Engineer: What surface does this nanobody cover on its target, a putative restriction endonuclease domain-containing protein from the Terrabacteria group?

Target sequence: MITISPRSIGEHYTLLQGVKWQTYQLLALDLAETSNQHLTYDRGILEIMTPLPEHERNKRLLGRIVETTTEILGLEVYSLGSTTWSRKDLQRGIEPDECYYITEEATVRGKVNFDLTVDPPPDLAIEIDITSSSLDRLSIYAALGIREVWRFNGKELYIYVLENGSYQDCEQSQVLSVLNKNEIIKILNQRDTMGENALLKQLREWLQNQE

Starting binder: QVQLQESGGGLVQAGGSLRLSCAASGGTRFIQTMAWFRQAPGKAREFAAGINTLNGDTDYEDSVKGRFTISRDNAKNTMYLQMNSLKPEDTAVYYCAAAKLYFRDINVPSSRFDYWGKGTQVTVSS

The predicted pose of the binder on its target:
Amino acid sequence: MITISPRSIGEHYTLLQGVKWQTYQLLALDLAETSNQHLTYDRGILEIMTPLPEHERNKRLLGRIVETTTEILGLEVYSLGSTTWSRKDLQRGIEPDECYYITEEATVRGKVNFDLTVDPPPDLAIEIDITSSSLDRLSIYAALGIREVWRFNGKELYIYVLENGSYQDCEQSQVLSVLNKNEIIKILNQRDTMGENALLKQLREWLQNQE
Amino acid sequence: QVQLQESGGGLVQAGGSLRLSCAASGGTRFIQTMAWFRQAPGKAREFAAGINTLNGDTDYEDSVKGRFTISRDNAKNTMYLQMNSLKPEDTAVYYCAAAKLYFRDINVPSSRFDYWGKGTQVTVSS
Repeated sequence: MITISPRSIGEHYTLLQGVKWQTYQLLALDLAETSNQHLTYDRGILEIMTPLPEHERNKRLLGRIVETTTEILGLEVYSLGSTTWSRKDLQRGIEPDECYYITEEATVRGKVNFDLTVDPPPDLAIEIDITSSSLDRLSIYAALGIREVWRFNGKELYIYVLENGSYQDCEQSQVLSVLNKNEIIKILNQRDTMGENALLKQLREWLQNQE
Repeated sequence: QVQLQESGGGLVQAGGSLRLSCAASGGTRFIQTMAWFRQAPGKAREFAAGINTLNGDTDYEDSVKGRFTISRDNAKNTMYLQMNSLKPEDTAVYYCAAAKLYFRDINVPSSRFDYWGKGTQVTVSS
């Protein structure tokens, strides 16, 4: 019998050290126009992530779960995708897979430029991590004040909620409290056997039955 | 769809106690925050006390801290406000409010709340 090891094929990473803030900013501008690469910057260390199809598929399905849930609950949402969030004074920047304002949607409605020294950070970020990043991305999110982070590695979902400067792994979303890990995982586990719209129809029906 | 019904208001002497109730019905599973607001004659409606329905965190307006206690019975979908050591300045219409949004700081403007009760009068006499 030949045993084939599981392969993680979701992402490709390049790590650069000794990168100045100005260089990071220029790269972020240049790459935003021409590529699907995502940058993470932590005090001189720059990580460049190139997502592969499995990463992208999982990212979009989780995003649709958030977006559909807000719609059914009658909540407004401001979806900003993989917008870069950065603070020069903290020497940190990060590009989530998806990010949303939900609680703070009305506060930021219509804004296209953000200053995290005066504007609230997104309420929720989604992160796909099939192949582990070399950087401590949760510490970066925490420094920027992102309230809740969903991380999915292809098998397990983590719901991280910011408490006193660090994240707790929670069973329930605070931002979308009708959702817990189990319900989200049920949908995700069917992604190879059911179409996305069928999965989201299942979610809509489940949400409507919770009233 | 969510409907809120207050009860428990009335007339009480200064130093006395009242317990307000707010029964919620309809799509209550989507409610993440509940609160009591109060409105004295000629004044704006103002936050008095609030509770997060998931984790039980509470917040209170400064003038009621230590005297008022908010709680919730999840099985009955009912929020309570125990009001002790009542003062004449506590006289107001008390409104139950609910929001679908989660708030880290629960003392937020009334415009952030989606559902409202009709109010219950609390009168505290000298």

Analyst: Mostly loops, bordered by helices. Numbering sequentially along each chain, the patch includes the target's hydrophobic Leu73, Leu75, Ile102 and Val178 and polar Thr103, Arg147, Gln174, Ser177 and Gln210. All structures and binding changes here are computed, not observed.

Engineer: Is the binder predicted to be stronger or weaker with Phe30Pro and Asn55Asp?

Analyst: Far weaker. In CDR1, Phe30 rests against the target's Leu73, Val178, Gln210 and Glu211, while CDR2's Asn55 only grazes target Gln174. The variant has no reliable placement. Proline may sacrifice hydrophobic coverage and distort the loop, but the replacements cannot be judged separately.

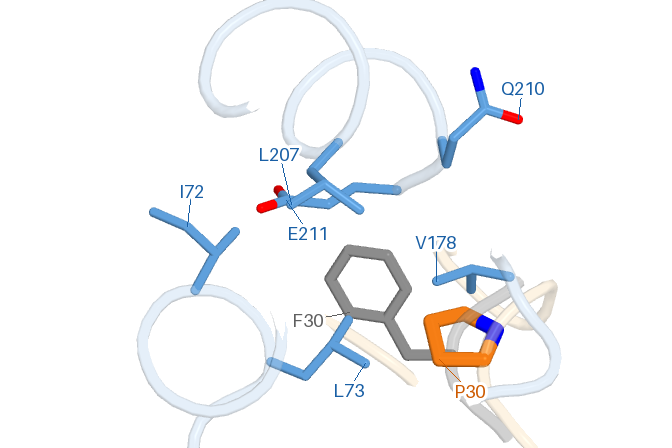
Phe30Pro near target Leu73, Val178 and Gln210, with the old side chain gray, the new one orange and target residues blue. Throughout, dashed lines are the polar contacts of just the one model drawn; the description keeps to bonds found in a majority of the models.

Engineer: Is predicted binding lower or higher after Phe30Tyr and Tyr102Phe?

Analyst: Lower. In CDR3, Tyr102 lies against the target's Arg147 and hydrogen-bonds to its Gln174 and, through the backbone, Thr103. The variant's position is uncertain. Removing that hydroxyl could cost a bond, while adding one at binder position 30 could disturb a hydrophobic contact.

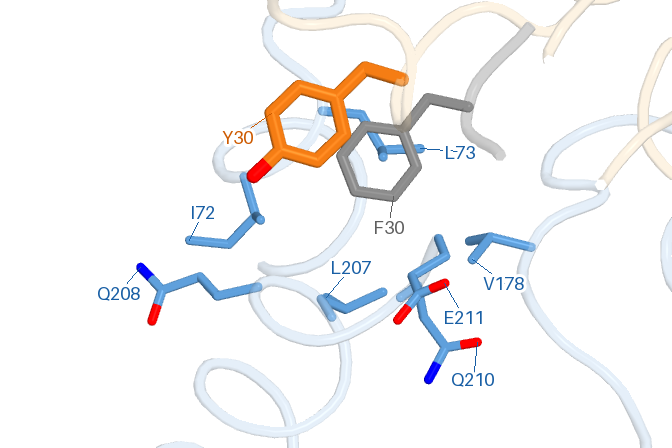
Phe30Tyr beside target Leu73, Val178 and Leu207.

Engineer: What is the expected outcome of Lys100Ser with Tyr102Trp?

Analyst: Binding is likely much impaired. CDR3's Lys100 hydrogen-bonds to the backbone of target Leu73 and leans on Leu75. Serine is probably too short for that, and tryptophan lacks tyrosine's hydroxyl, but no dependable complex emerges to check either idea.

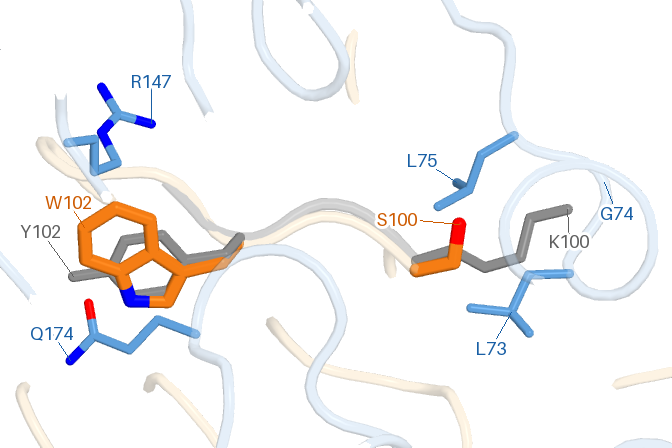
Lys100Ser and Tyr102Trp, laid onto the earlier pose, near target Leu73, Arg147 and Gln174.

Engineer: True or false: Arg29Asn would favor binding.

Analyst: False; it is predicted to disfavor binding greatly. CDR1's Arg29 lies along target Gln210 and hydrogen-bonds to it. This replacement alone leaves the docking uncertain, suggesting that arginine's reach or charge matters.

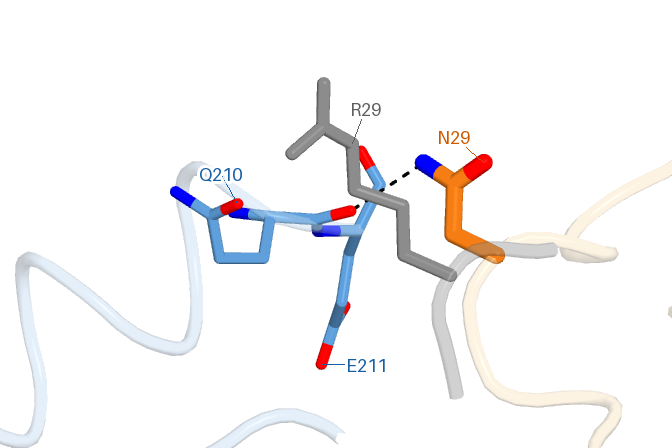
Arg29Asn beside target Gln210 and Glu211.

Engineer: Does predicted binding survive Phe30Val, Lys100Leu and Arg104Glu intact?

Analyst: No, it weakens sharply. CDR3's Arg104 sits against the like-charged target Arg147, so glutamate looks reasonable. However, valine shrinks the Phe30 contact, and leucine cannot make Lys100's side-chain hydrogen bond. With no trustworthy arrangement, glutamate's own effect stays unknown.

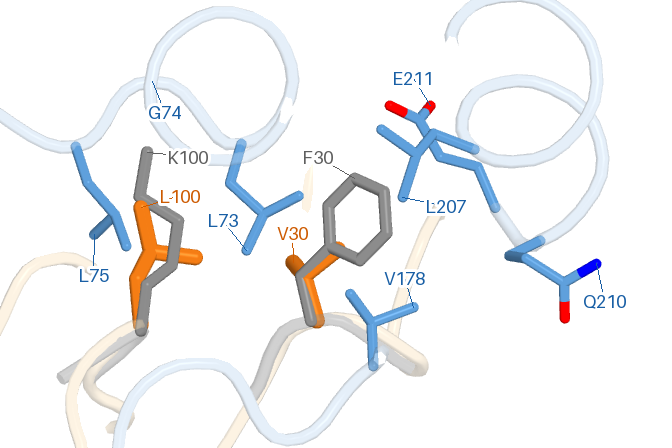
Phe30Val and Lys100Leu, laid onto the earlier pose, near target Leu73, Leu75 and Val178.

Engineer: Do Tyr102Asp and Ile106Leu improve predicted recognition of the target?

Analyst: Yes, recognition improves, and both carry forward. Asp102 gives up target Gln174 but forms a salt bridge with Arg147 and adds a hydrogen bond to Thr103. The binder's Arg104 gains a bond to the backbone of target Pro121, while binder Phe103 leaves target Thr103. Neither side chain at CDR3 position 106 makes steady contact, so charge pairing is the plausible, though unisolated, explanation.

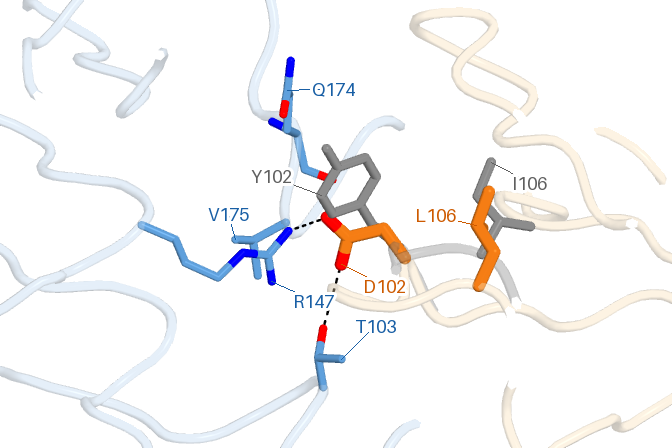
Tyr102Asp and Ile106Leu, with target Thr103, Arg147 and Gln174.

Engineer: Against the best design so far, is Phe30Ile predicted to be stronger or weaker?

Analyst: Neither; it is about equivalent, and Phe30 stays. Isoleucine covers the same target residues, Leu73, Val178 and Glu211. The binder's Arg29 trades its bond to target Gln210 for contact with Val178 and Trp206. An aromatic ring thus seems dispensable here.

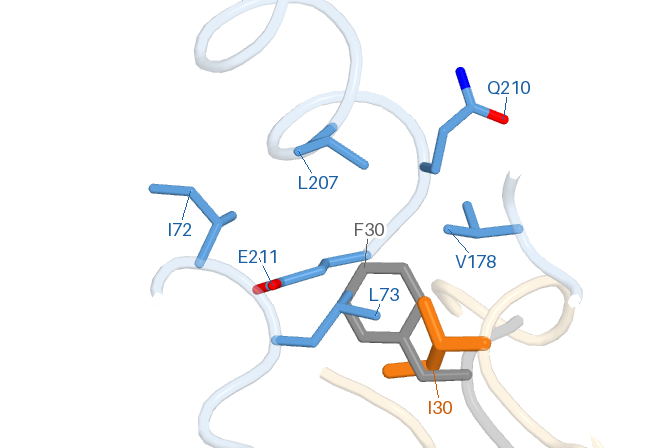
Phe30Ile beside target Leu73, Val178 and Glu211.

Engineer: Is modelled binding lower or higher after Leu54Tyr?

Analyst: Higher, so Tyr54 is kept. In CDR2, leucine touches only target Gln174. Tyrosine spreads across Gln172, Ser173 and Gln174 and hydrogen-bonds to the Gln172 backbone. A broad ring with a polar tip apparently suits this loop, even though the binder loses the Asp102 backbone bond to target Thr103 and the Arg104 bond to Pro121.

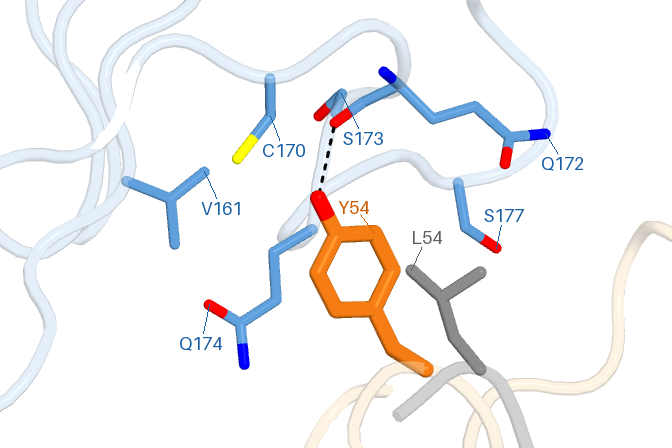
Leu54Tyr along target Gln172, Ser173 and Gln174.

Engineer: What is expected from Gly56Asp, Asp102Tyr and Arg104Tyr?

Analyst: Binding is likely improved, and all three join the best design so far. Restoring Tyr102 gives up the salt bridge but recovers hydrogen bonds to target Gln174 and, through its backbone, Thr103. Where Arg104 only skims the surface, Tyr104 settles against the target's Thr103, Asp123 and Arg147, hydrogen-bonding to Asp123. CDR2 position 56 makes no steady contact either way. Removing the positive charge near Arg147 may make aspartate at 102 less useful, though individual contributions are unresolved.

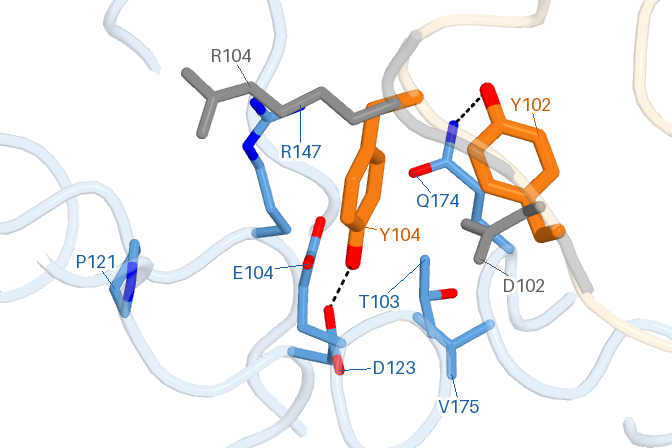
Arg104Tyr and Asp102Tyr among target Thr103, Asp123, Arg147 and Gln174.

Engineer: True or false: Lys100Gly with Tyr102Ile would favor binding.

Analyst: False; predicted binding falls steeply, and the binder cannot be placed with confidence. Glycine removes the side chain reaching target Leu73 and Leu75, and isoleucine cannot supply tyrosine's bond to Gln174. Either loss could be responsible.

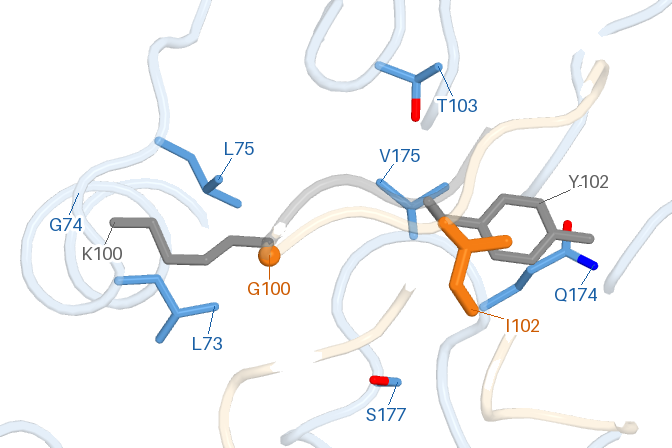
Lys100Gly and Tyr102Ile, laid onto the earlier pose, near target Leu73, Leu75 and Gln174.

Engineer: Does modelled binding survive Gly27Phe and Arg112His intact?

Analyst: No, it weakens greatly, leaving the geometry unresolved. CDR1's Gly27 just brushes target Glu211, while CDR3's Arg112 hydrogen-bonds to the backbone of target Thr103. Histidine may fall short of that backbone, or phenylalanine may constrain CDR1.

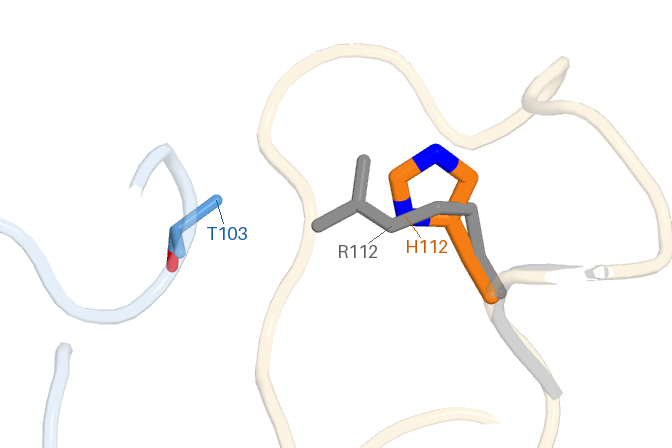
Arg112His, laid onto the earlier pose, near target Thr103.

Engineer: Does Leu101Phe improve predicted recognition?

Analyst: No, recognition becomes far worse. CDR3's Leu101 nestles against the target's Leu75 and Ile102. Phenylalanine is also hydrophobic, yet yields no credible docking. I infer that this spot is selective for shape and accommodates a rigid, larger ring poorly.

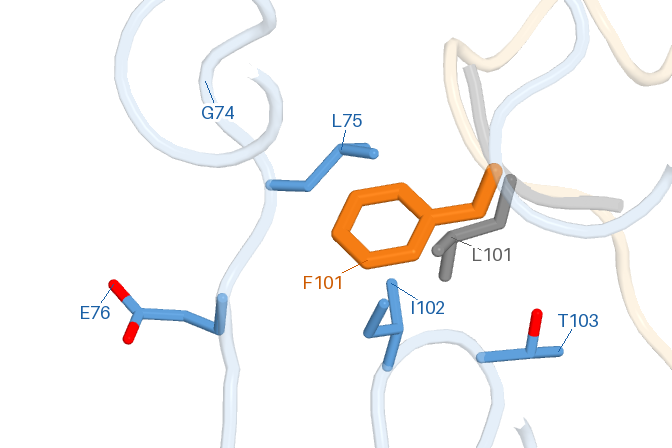
Leu101Phe beside target Leu75 and Ile102.

Engineer: Is the binder expected to be stronger or weaker with Phe30Leu, Tyr54Ser and Lys100Arg?

Analyst: Weaker. Leu30 keeps the target's Leu73, Val178 and Glu211 but loses Gln210. Arg100 retains the bond to the Leu73 backbone without the Leu75 contact. Ser54 loses the Gln172 bond and scarcely reaches Gln174 and Ser177. That fits tyrosine's earlier benefit, though all three replacements shed contacts.

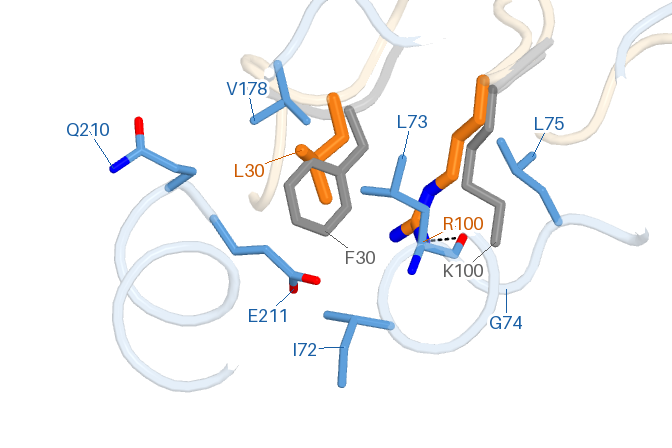
Phe30Leu and Lys100Arg near target Leu73, Leu75 and Val178.

Engineer: Is predicted binding lower or higher after Arg29Tyr and Gln32Thr?

Analyst: Much lower, with no settled binding mode. Arg29 lies against target Gln210, and CDR1's Gln32 hydrogen-bonds to target Ser177 and to the backbones of Val175 and Ser177. Threonine is probably too short for that network, and arginine is again removed, so the cause is ambiguous.

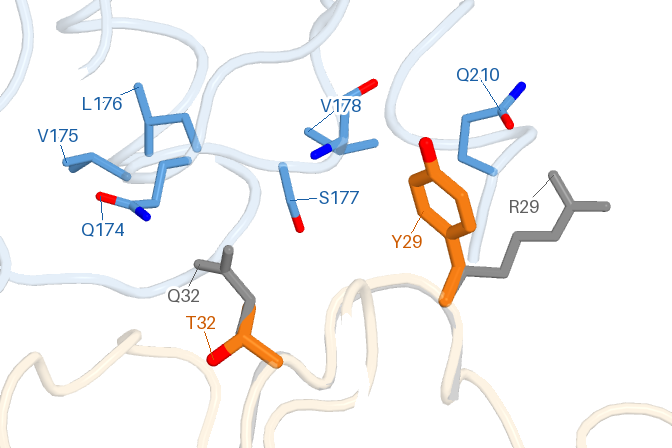
Arg29Tyr and Gln32Thr, laid onto the earlier pose, near target Val175, Ser177 and Gln210.

Engineer: What outcome is expected for Leu101Ser with Tyr102Glu?

Analyst: Binding is likely severely impaired, and the placement is unreliable. Serine withdraws hydrophobic cover from target Leu75 and Ile102, while glutamate replaces the ring against Gln174. An acid at binder position 102 appears in an earlier improvement, so I suspect serine, but glutamate is longer than aspartate and its neighbors have changed.

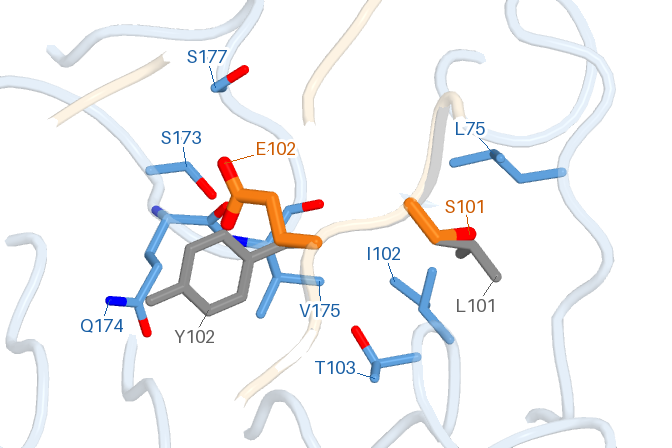
Leu101Ser and Tyr102Glu, laid onto the earlier pose, near target Leu75, Ile102 and Gln174.

Engineer: True or false: Gly26Lys with Gly27Lys would favor binding.

Analyst: True, as predicted, and both are kept. Lys26 lightly touches target Glu211, while position 27 loses its faint contact there. Nearby, the binder's Arg29 gains hydrogen bonds to the backbones of target Ser177 and Gln210, and Phe30 reaches target Ile72. The lysines' own contacts explain little; they may reshape CDR1 or add attraction to Glu211.

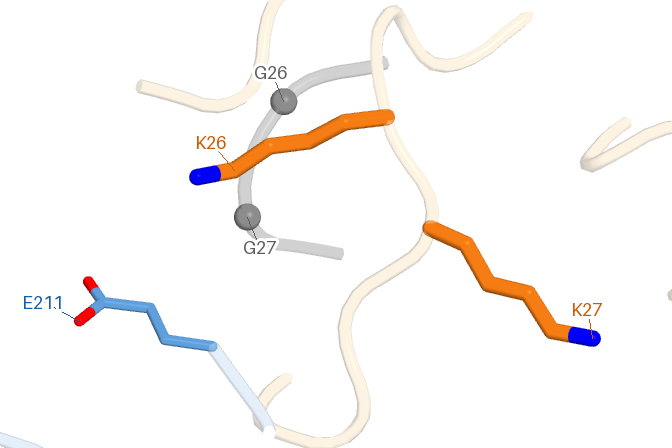
Gly26Lys and Gly27Lys near target Glu211, with the old binder laid onto the new pose.

Engineer: Which design is best overall?

Analyst: This last one, predicted to bind far better than the start, with a confidently modelled interface. It carries Gly26Lys, Gly27Lys, Leu54Tyr, Gly56Asp, Arg104Tyr and Ile106Leu, with Tyr102 restored.

Final binder: QVQLQESGGGLVQAGGSLRLSCAASKKTRFIQTMAWFRQAPGKAREFAAGINTYNDDTDYEDSVKGRFTISRDNAKNTMYLQMNSLKPEDTAVYYCAAAKLYFYDLNVPSSRFDYWGKGTQVTVSS

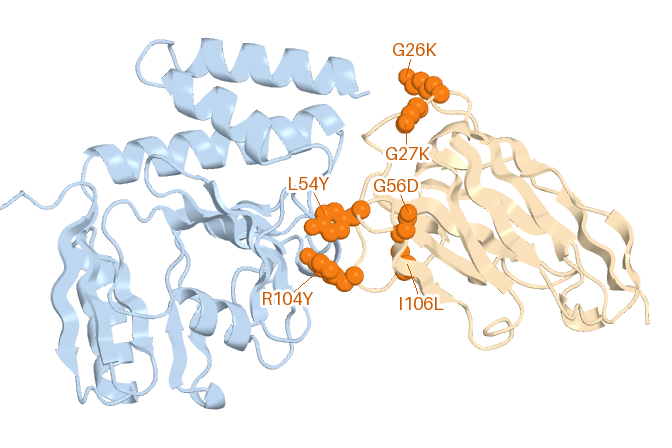
The final complex, with the target pale blue, the binder pale orange and side chains differing from the start as orange spheres.

Engineer: What does this target want from a binder?

Analyst: The predictions favor hydrophobic contacts surrounded by hydrogen bonds, many to the target's backbone. In CDR1, they favor Arg29 reaching target Gln210, a sizeable hydrophobe such as phenylalanine or isoleucine at 30 against Leu73, and Gln32 bonding around Ser177, with lysines at 26 and 27 helping as a pair. In CDR2, they favor Tyr54 along target Gln172 to Gln174.

In CDR3, they favor Leu101 against target Leu75 and Ile102, long hydrogen-bond donors at 100 and 112 reaching the Leu73 and Thr103 backbones, and tyrosines at 102 and 104 meeting Gln174 and Asp123. Aspartate at 102 is an alternative seen alongside Arg104.

The clearest things to avoid are asparagine at binder position 29 and phenylalanine at 101. Shortening the side chains at 32, 54, 100 or 112 also looks unfavorable, although that evidence comes only from combined replacements.